# Nanobody mutations against a bacterial methylated-DNA--protein-cysteine methyltransferase

Target, bacterial methylated-DNA--protein-cysteine methyltransferase (possibly a single domain): MAAVRITDFQRRVYAAVSRVPPGRVTTYGALAAHLGCGSARAVGQALRRNPFAPRVPCHRVIAASLHIGGFAGERAGAEVARKRALLAREGVRFRNGRLADAGRLHRFEGA

Starting nanobody, numbered sequentially along the chain: QVQLQESGGGLVQAGGSLRLSCAASGSTSSLVAMGWYRQAPGKEREFVAAITFGGSTEYRDSVKGRFTISRDNAKNTVYLQMNSLKPEDTAVYYCAALDILRLGGDLYWGQGTQVTVSS

Here is the predicted structure of the unmutated complex.
């Protein structure tokens, strides 16, 4: 099953992001820190390769600057529009490309 | 804790068709893919087909064009439509499911359903 063949690192990333509930978001850096990984870029690459979206909710991961990120970030495009729409369905809003409510940030417990 | 229940197996003549169903129950919210494996007597269990939550499908080469996997998300159910059946398709067919949160990454398995294709 090519679609289910993922690395151990990918599996750890997807499992961690699956703990981010609807209506919350996290950042690439926070996710990397939770995993004990020194690379937010490596986390981002694993999320780009997510074959299980939206069940594994990679749309809930944004940049440290709180801009929507992930799909060219500050650029307009169909992928960013889709990410924004998924988040909007969950009550997560952006104003001028940045997260409107910092209270929506998810904290990983037990680190 | 995911339980998988297969149905739809049976005896059919070569060239015939069967439709297998697999219903997933229990803690299903983190399932990310489901599929089918089969095992003939004296042989190793082999992959047949899989479908992801996103709708991507994969097939064993020997069943492409004859078998179709599909999913009904409202019922957490996958189906395997088996057309143009051959005696070499005779096996116990097992439903399998991947839960992204399961420790070790092991698949969940059903009990299996027998498919017998007579010549």
């Amino acid at each position: 099953m090519a679609a289910v063949r993922i690395t151990d690192f990918q599996r750890r990333v997807y499992a961690a992001v699956s703990r981010v509930p609807p209506g919350r978001v996290t950042t690439y850096g926070a996710l990397a820190a939770h995993l004990g990984c020194g690379s937010a870029r490596a986390v981002g690459q694993a999320l780009r390769r997510n074959p299980f979206a939206p069940r594994v909710p990679c749309h809930r991961v944004i940049a440290a600057s709180l801009h929507i990120g992930g799909f060219a970030g500050e650029r307009a495009g169909a992928e960013v529009a889709r990410k924004r729409a998924l988040l909007a369905r969950e009550g997560v809003r952006f104003r001028n490309g940045r997260l409107a409510d910092a209270g929506r940030l998810h904290r990983f417990e037990g680190a | 804790q995911v339980q998988l229940q297969e149905s739809g197996g049976g005896l059919v003549q070569a060239g015939g068709s069967l439709r297998l169903s697999c219903a997933a129950s229990g803690s299903t919210s983190s399932l990310v893919a489901m599929g089918w494996y089969r095992q003939a007597p004296g042989k190793e269990r082999e992959f047949v087909a899989a479908i992801t939550f996103g709708g991507s499908t994969e097939y064993r080469d020997s069943v492409k064009g004859r078998f179709t996997i599909s999913r009904d998300n409202a019922k957490n159910t996958v189906y395997l439509q088996m057309n143009s059946l051959k005696p070499e398709d005779t096996a116990v067919y097992y439903c399998a499911a991947l839960d992204i949160l399961r420790l070790g990454g092991d698949l969940y398995w059903g009990q299996g359903t027998q498919v017998t294709v007579s010549s």

All structures and outcomes here are computed predictions, not measurements, and real binding may differ.

## Step 1: S29->Q + L101->I

With S29->Q + L101->I, predicted affinity stayed about level with the starting design, which remained the reference. In CDR1, glutamine only grazed target R55, as serine had. In CDR3, isoleucine kept leucine's contact with target A15. Binder N76 gained a hydrogen bond to target R55, with no evident net benefit.

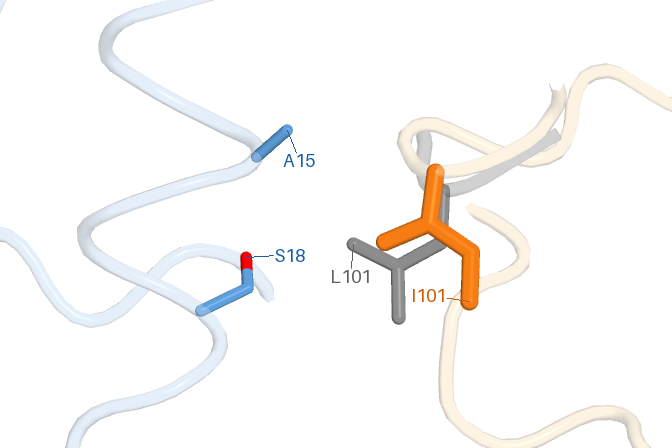
L101->I beside target A15 and S18, with the old side chain gray, the new one orange and target residues blue. Here and below, any dashes link polar atoms that lie close in one sampled model; only those that persist from model to model count as bonds in the text.

## Step 2: F53->Y + L107->D

F53->Y + L107->D raised predicted affinity and became the reference. In CDR3, leucine had hardly reached target M1, whereas aspartate lay against it and hydrogen-bonded to its backbone. The CDR2 ring at 53 kept target R55 but left P54, and binder Y37 gained a hydrogen bond to the backbone of target A2. Polar anchoring of the target's N-terminus may explain the gain, though neither mutation was tested alone.

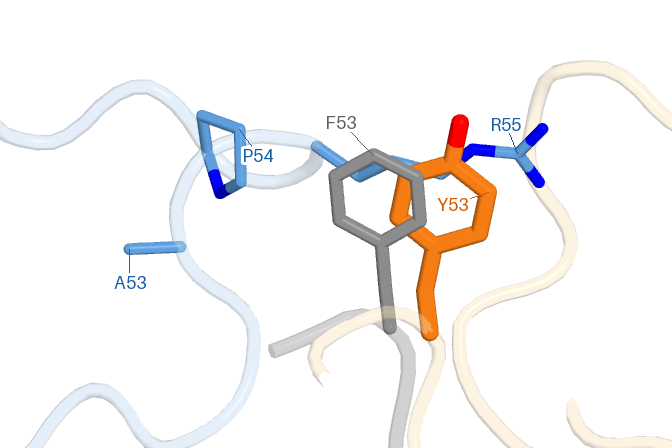
F53->Y beside target A53, P54 and R55.

## Step 3: A50->V + D107->F

A50->V + D107->F came out far behind in the prediction, with no reliable binding pose. Binder A50, in CDR2, had sat just within reach of target M1 and V4, where valine may lack room. Phenylalanine also removed the carboxylate next to the backbone of target M1. Either change could be responsible.

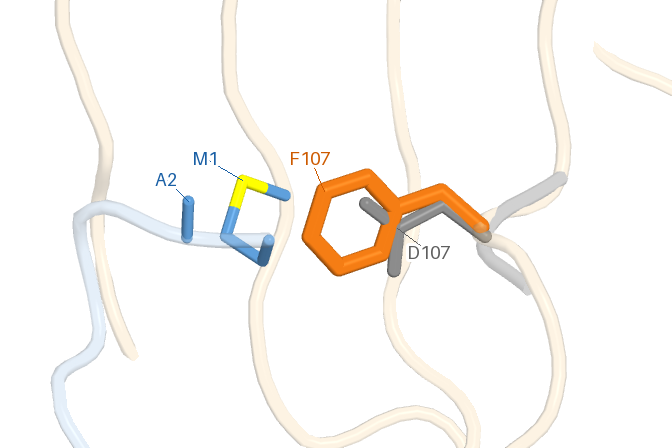
D107->F overlaid on the reference pose, near target M1 and A2.

## Step 4: Y53->G + L98->I

Predicted affinity fell steeply with Y53->G + L98->I, and the nanobody could not be placed with confidence. Glycine removed the ring that had rested on target R55. Binder L98, in CDR3, had lain against target M1 and F52, and isoleucine, which branches nearer the backbone, may fit that space poorly.

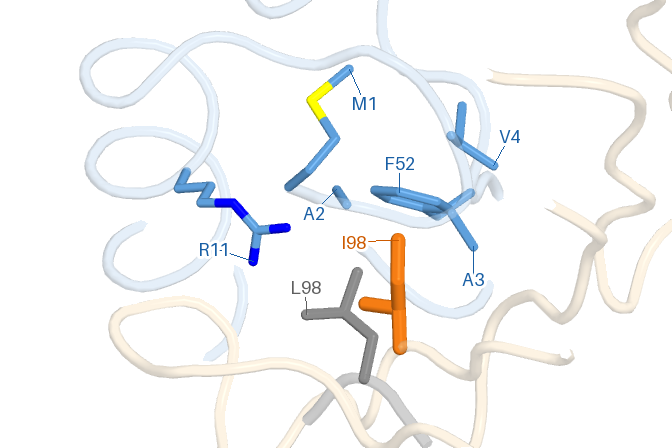
L98->I among target M1 to V4, R11 and F52.

## Step 5: G35->W + L101->Y

G35->W + L101->Y was predicted to bind far worse and gave no dependable pose. Binder G35, at the end of CDR1, had brushed target M1, so tryptophan could have blocked the space used by the N-terminus. Tyrosine meanwhile put a large ring where leucine had met the target helix at A15.

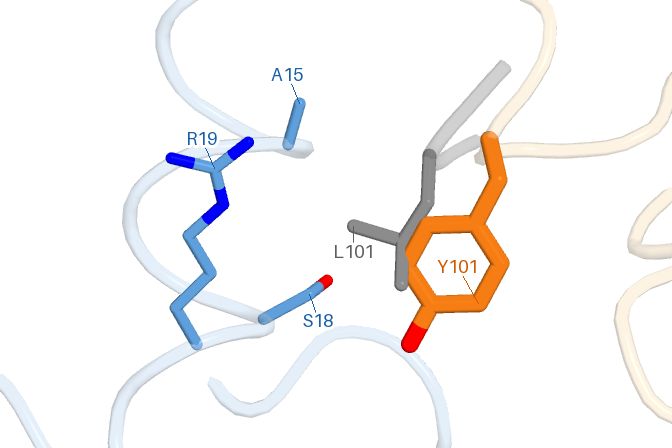
L101->Y beside target A15, S18 and R19.

## Step 6: E58->Q + L98->D

E58->Q + L98->D came out ahead in the prediction and was carried forward as the reference. Aspartate kept leucine's contact with target M1, gave up F52 and formed a salt bridge with R11. In CDR2, glutamine lay against target A3 just as glutamate had, and the backbone of binder S29 gained a hydrogen bond to target R55. The new charge pair is a plausible cause, but neutralizing position 58 may also have helped.

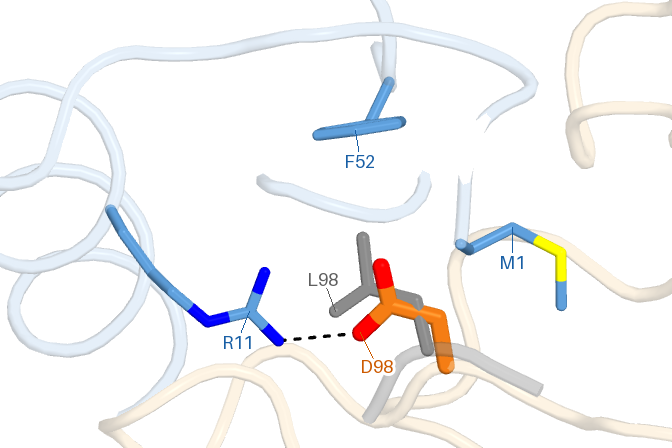
L98->D with target M1, R11 and F52.

## Step 7: T28->D + A96->T

T28->D + A96->T was predicted to weaken binding greatly. Binder position 28 lost its backbone hydrogen bond to target R55, and aspartate formed no salt bridge in return. At 96, alanine had barely reached target M1, while threonine pressed on A2 and A3. The pose shifted and binder D98 lost its salt bridge to target R11, so the added contacts seem to have displaced more useful ones.

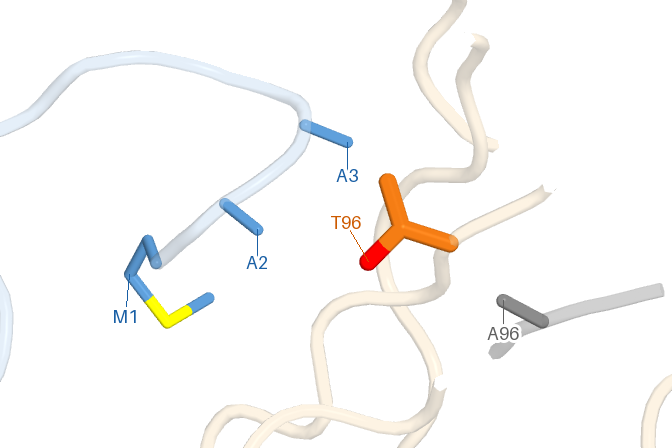
A96->T beside target M1, A2 and A3.

## Step 8: S30->T + T52->I

Predicted affinity increased with S30->T + T52->I, making this the new reference. In CDR2, threonine had contacted target V4, whereas isoleucine lay against target A3 and F52, a nonpolar patch that probably suits a hydrocarbon side chain. Binder T30 only skimmed target S18 and R55, much as serine had skimmed R55. The contacts point to position 52 without separating the two mutations.

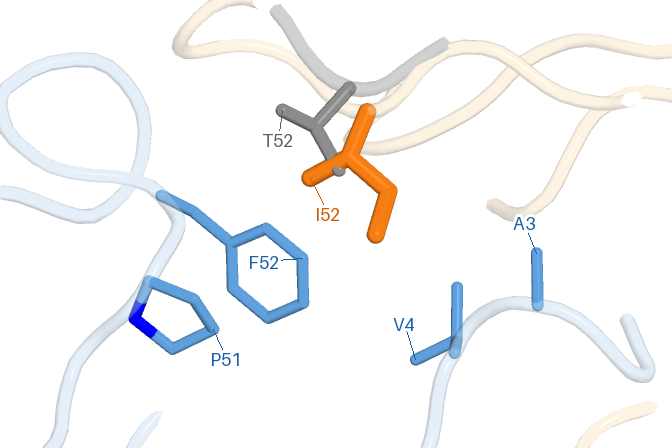
T52->I among target A3, V4, P51 and F52.

## Step 9: A96->L + L101->I

A96->L + L101->I sharply decreased predicted affinity and left no trustworthy pose. Binder L101 had been resting on target A15 and R19, but isoleucine had been tolerated there in the earlier background of step 1. The likelier problem was therefore leucine at 96, crowding target M1 where alanine had left room.

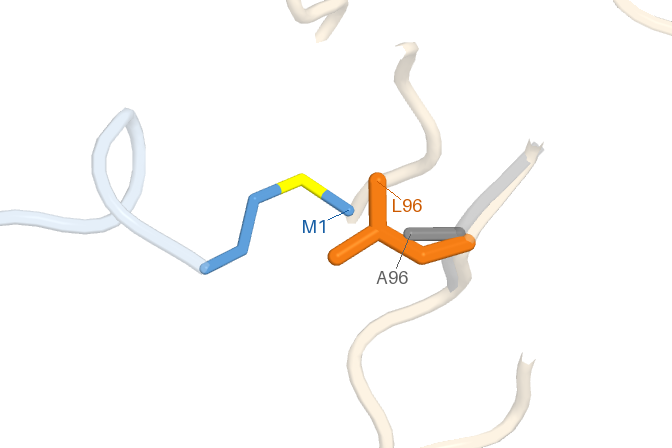
A96->L overlaid on the reference pose, near target M1.

## Step 10: A50->I + Y53->W

The A50->I + Y53->W variant was predicted to bind much worse. Isoleucine lay against target A3, where alanine had only grazed M1 and A3, and tryptophan rested on target R55 as tyrosine had. These contacts do not explain the loss.

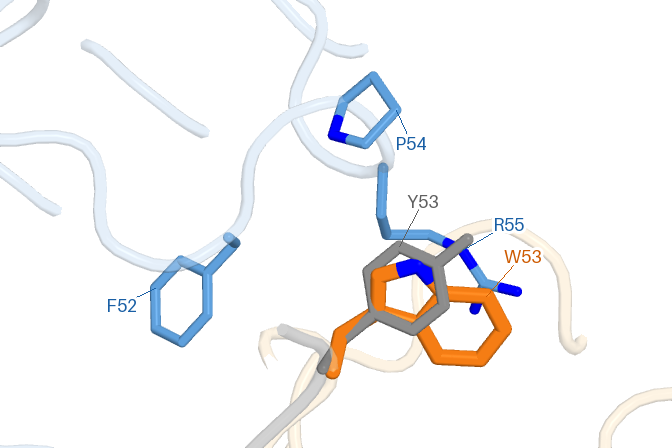
Y53->W beside target F52, P54 and R55.

## Step 11: D98->G + D107->K

With D98->G + D107->K, predicted affinity fell a long way and no convincing pose emerged. Glycine removed the side chain that had touched target V4 and paired with R11. Lysine reversed the charge beside target M1, where it could be repelled by the N-terminal amino group.

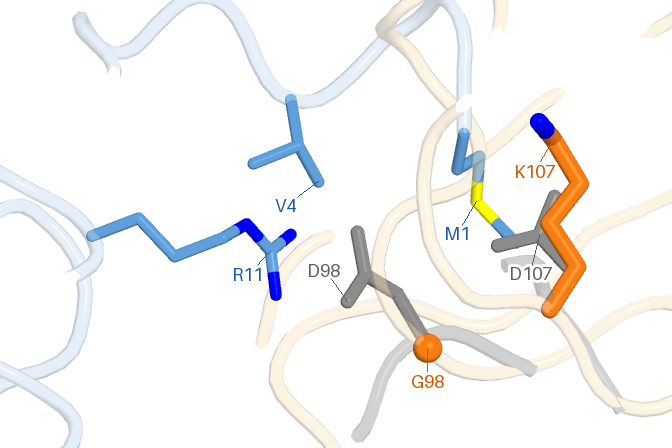
D98->G + D107->K overlaid on the reference pose, with target M1, V4 and R11.

## Step 12: I52->V + L103->V

I52->V + L103->V came out behind in the prediction. Valine at 52 kept target F52 and traded A3 for V4. In CDR3, L103 had lain along target R11 and R12, but valine made no lasting contact, and binder R102 lost its backbone hydrogen bond to target R11. Leucine's extra length may be needed to reach the aliphatic stems of those arginines.

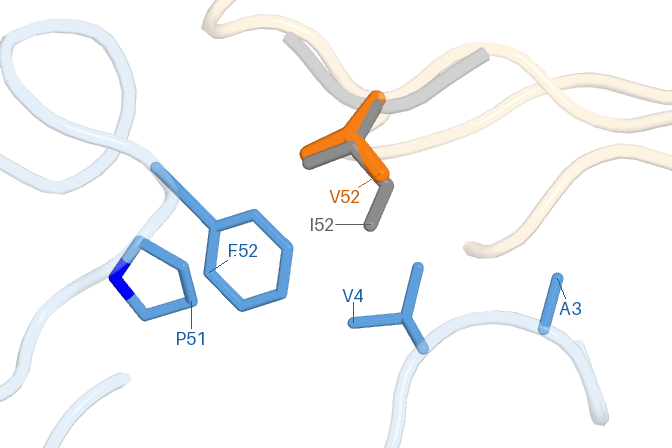
I52->V among target A3, V4, P51 and F52.

## Step 13: L101->V + R102->Q

A large decrease in predicted affinity followed L101->V + R102->Q. Valine still touched target A15 but no longer reached R19. Glutamine preserved the backbone hydrogen bond to target R11, yet binder L103 came away from target R11 and R12. Together the mutations appear to have loosened CDR3 along the helix.

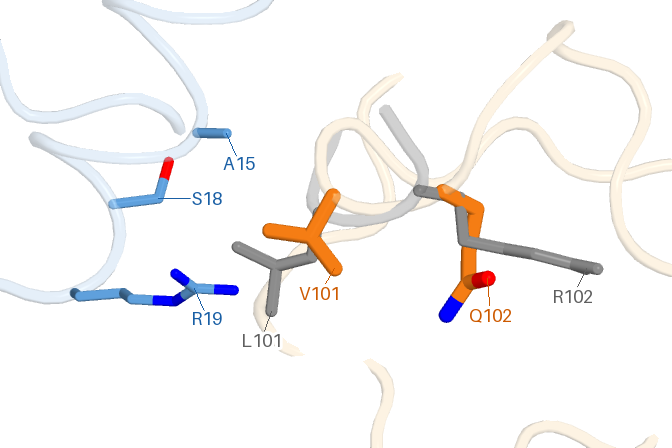
L101->V + R102->Q near target A15, S18 and R19.

## Step 14: Y53->L + I100->N

Y53->L + I100->N was predicted to weaken binding severely, and the nanobody's placement became uncertain. Binder I100 had nestled among target R11, Y14 and V56, a largely nonpolar site where asparagine's amide would probably lack partners. Leucine at 53 also took away the aromatic face beside target R55.

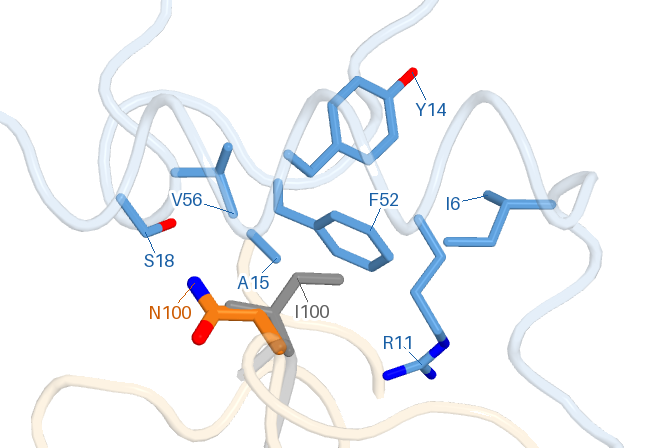
I100->N overlaid on the reference pose, among target residues including R11, Y14, F52 and V56.

## Step 15: L101->Q + R102->E

L101->Q + R102->E came out far behind in the prediction, without a credible pose. Glutamine put a polar group where leucine had covered target A15 and R19. Binder R102 had bonded to target R11 through its backbone, so that contact says little about the charge reversal. Adding an acid near this arginine-rich helix was not enough to carry the pair.

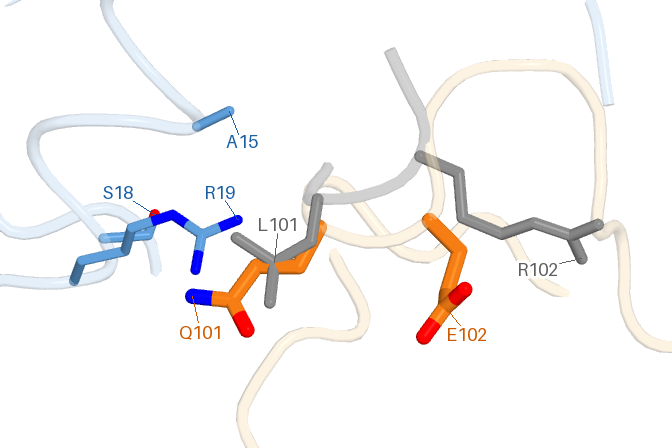
L101->Q + R102->E overlaid on the reference pose, near target A15, S18 and R19.

## Step 16: Y53->F + D107->A

Predicted affinity fell heavily with Y53->F + D107->A. Unlike tyrosine on target R55, phenylalanine held no stable contact. Alanine touched target A2 and made a backbone-to-backbone hydrogen bond with M1, but had no carboxylate to offer. The pose moved, separating binder T28 from target R55 and binder Q58 from target A3. This suggests that Y53, D107 or both had helped orient the nanobody.

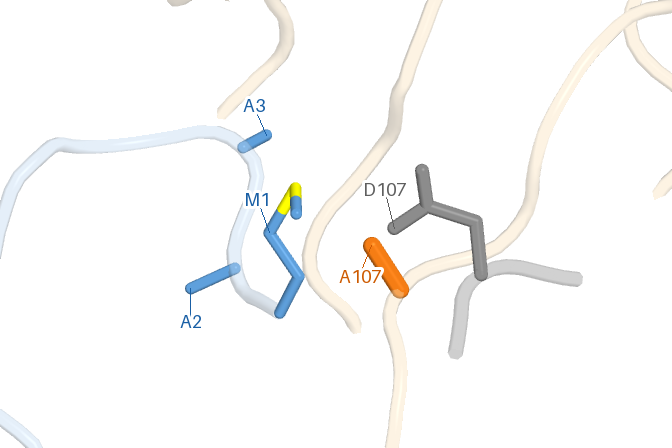
D107->A beside target M1, A2 and A3.

## Step 17: A33->I + D98->I

A33->I + D98->I was predicted to bind far worse. In CDR1, alanine had scarcely met target M1 and V4, while isoleucine contacted both, plus A3 and F52. Isoleucine at 98 touched target M1 but could not form the salt bridge to R11, and binder D99 and I100 lost their contacts with that arginine too. The extra nonpolar contact either failed to compensate or was itself disruptive.

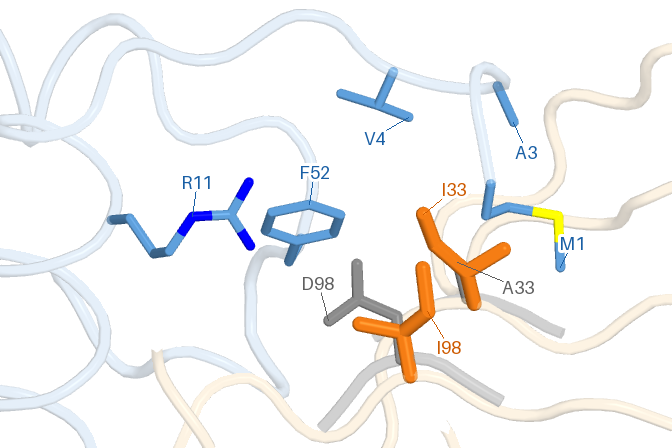
A33->I + D98->I with target M1, A3, V4, R11 and F52.

## Final design: S30->T + T52->I + F53->Y + E58->Q + L98->D + L107->D

The best design was the reference from step 8, which also carried the mutations of steps 2 and 6. It was predicted to bind far better than the starting nanobody, with a confidently modelled interface.

Final sequence: QVQLQESGGGLVQAGGSLRLSCAASGSTSTLVAMGWYRQAPGKEREFVAAIIYGGSTQYRDSVKGRFTISRDNAKNTVYLQMNSLKPEDTAVYYCAADDILRLGGDDYWGQGTQVTVSS

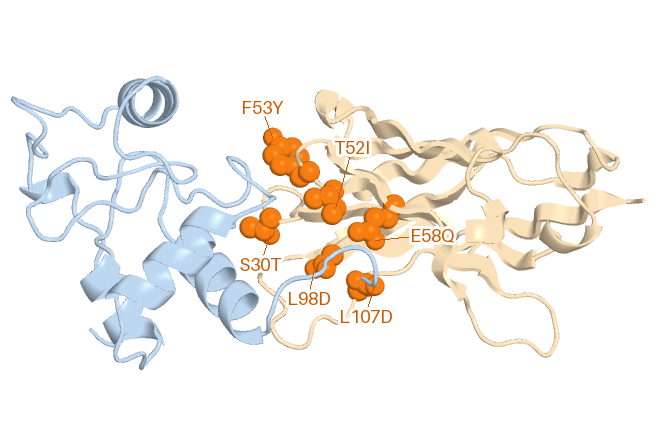
The final complex, with the target pale blue, the binder pale orange and side chains that differ from the start as orange spheres.

## What the predictions favor against this target

The predictions favor a binder that holds the target's N-terminus, its helix from R11 to R19 and its loop from F52 to V56 together. At the N-terminus, they favor aspartate at binder 107, with binder Y37 and Q58 adding hydrogen bonds to the target backbone and F47 adding nonpolar contact. Along the helix, they favor aspartate at binder 98 to pair with target R11, backbone hydrogen bonds from binder 99 and 102, and leucine-sized aliphatic side chains at 100, 101 and 103. At the loop, they favor isoleucine at binder 52 against target F52, with binder Y53 and the backbones of 28, 29 and 31 holding target R55.

Changes to avoid in the binder are added bulk at 33, 35, 50 or 96 near target M1, loss of either acid at 98 or 107, and shorter or polar replacements for the CDR3 aliphatic residues. Extra contacts alone did not ensure higher predicted affinity. Because mutations were always tested in pairs, each single-position preference remains an inference.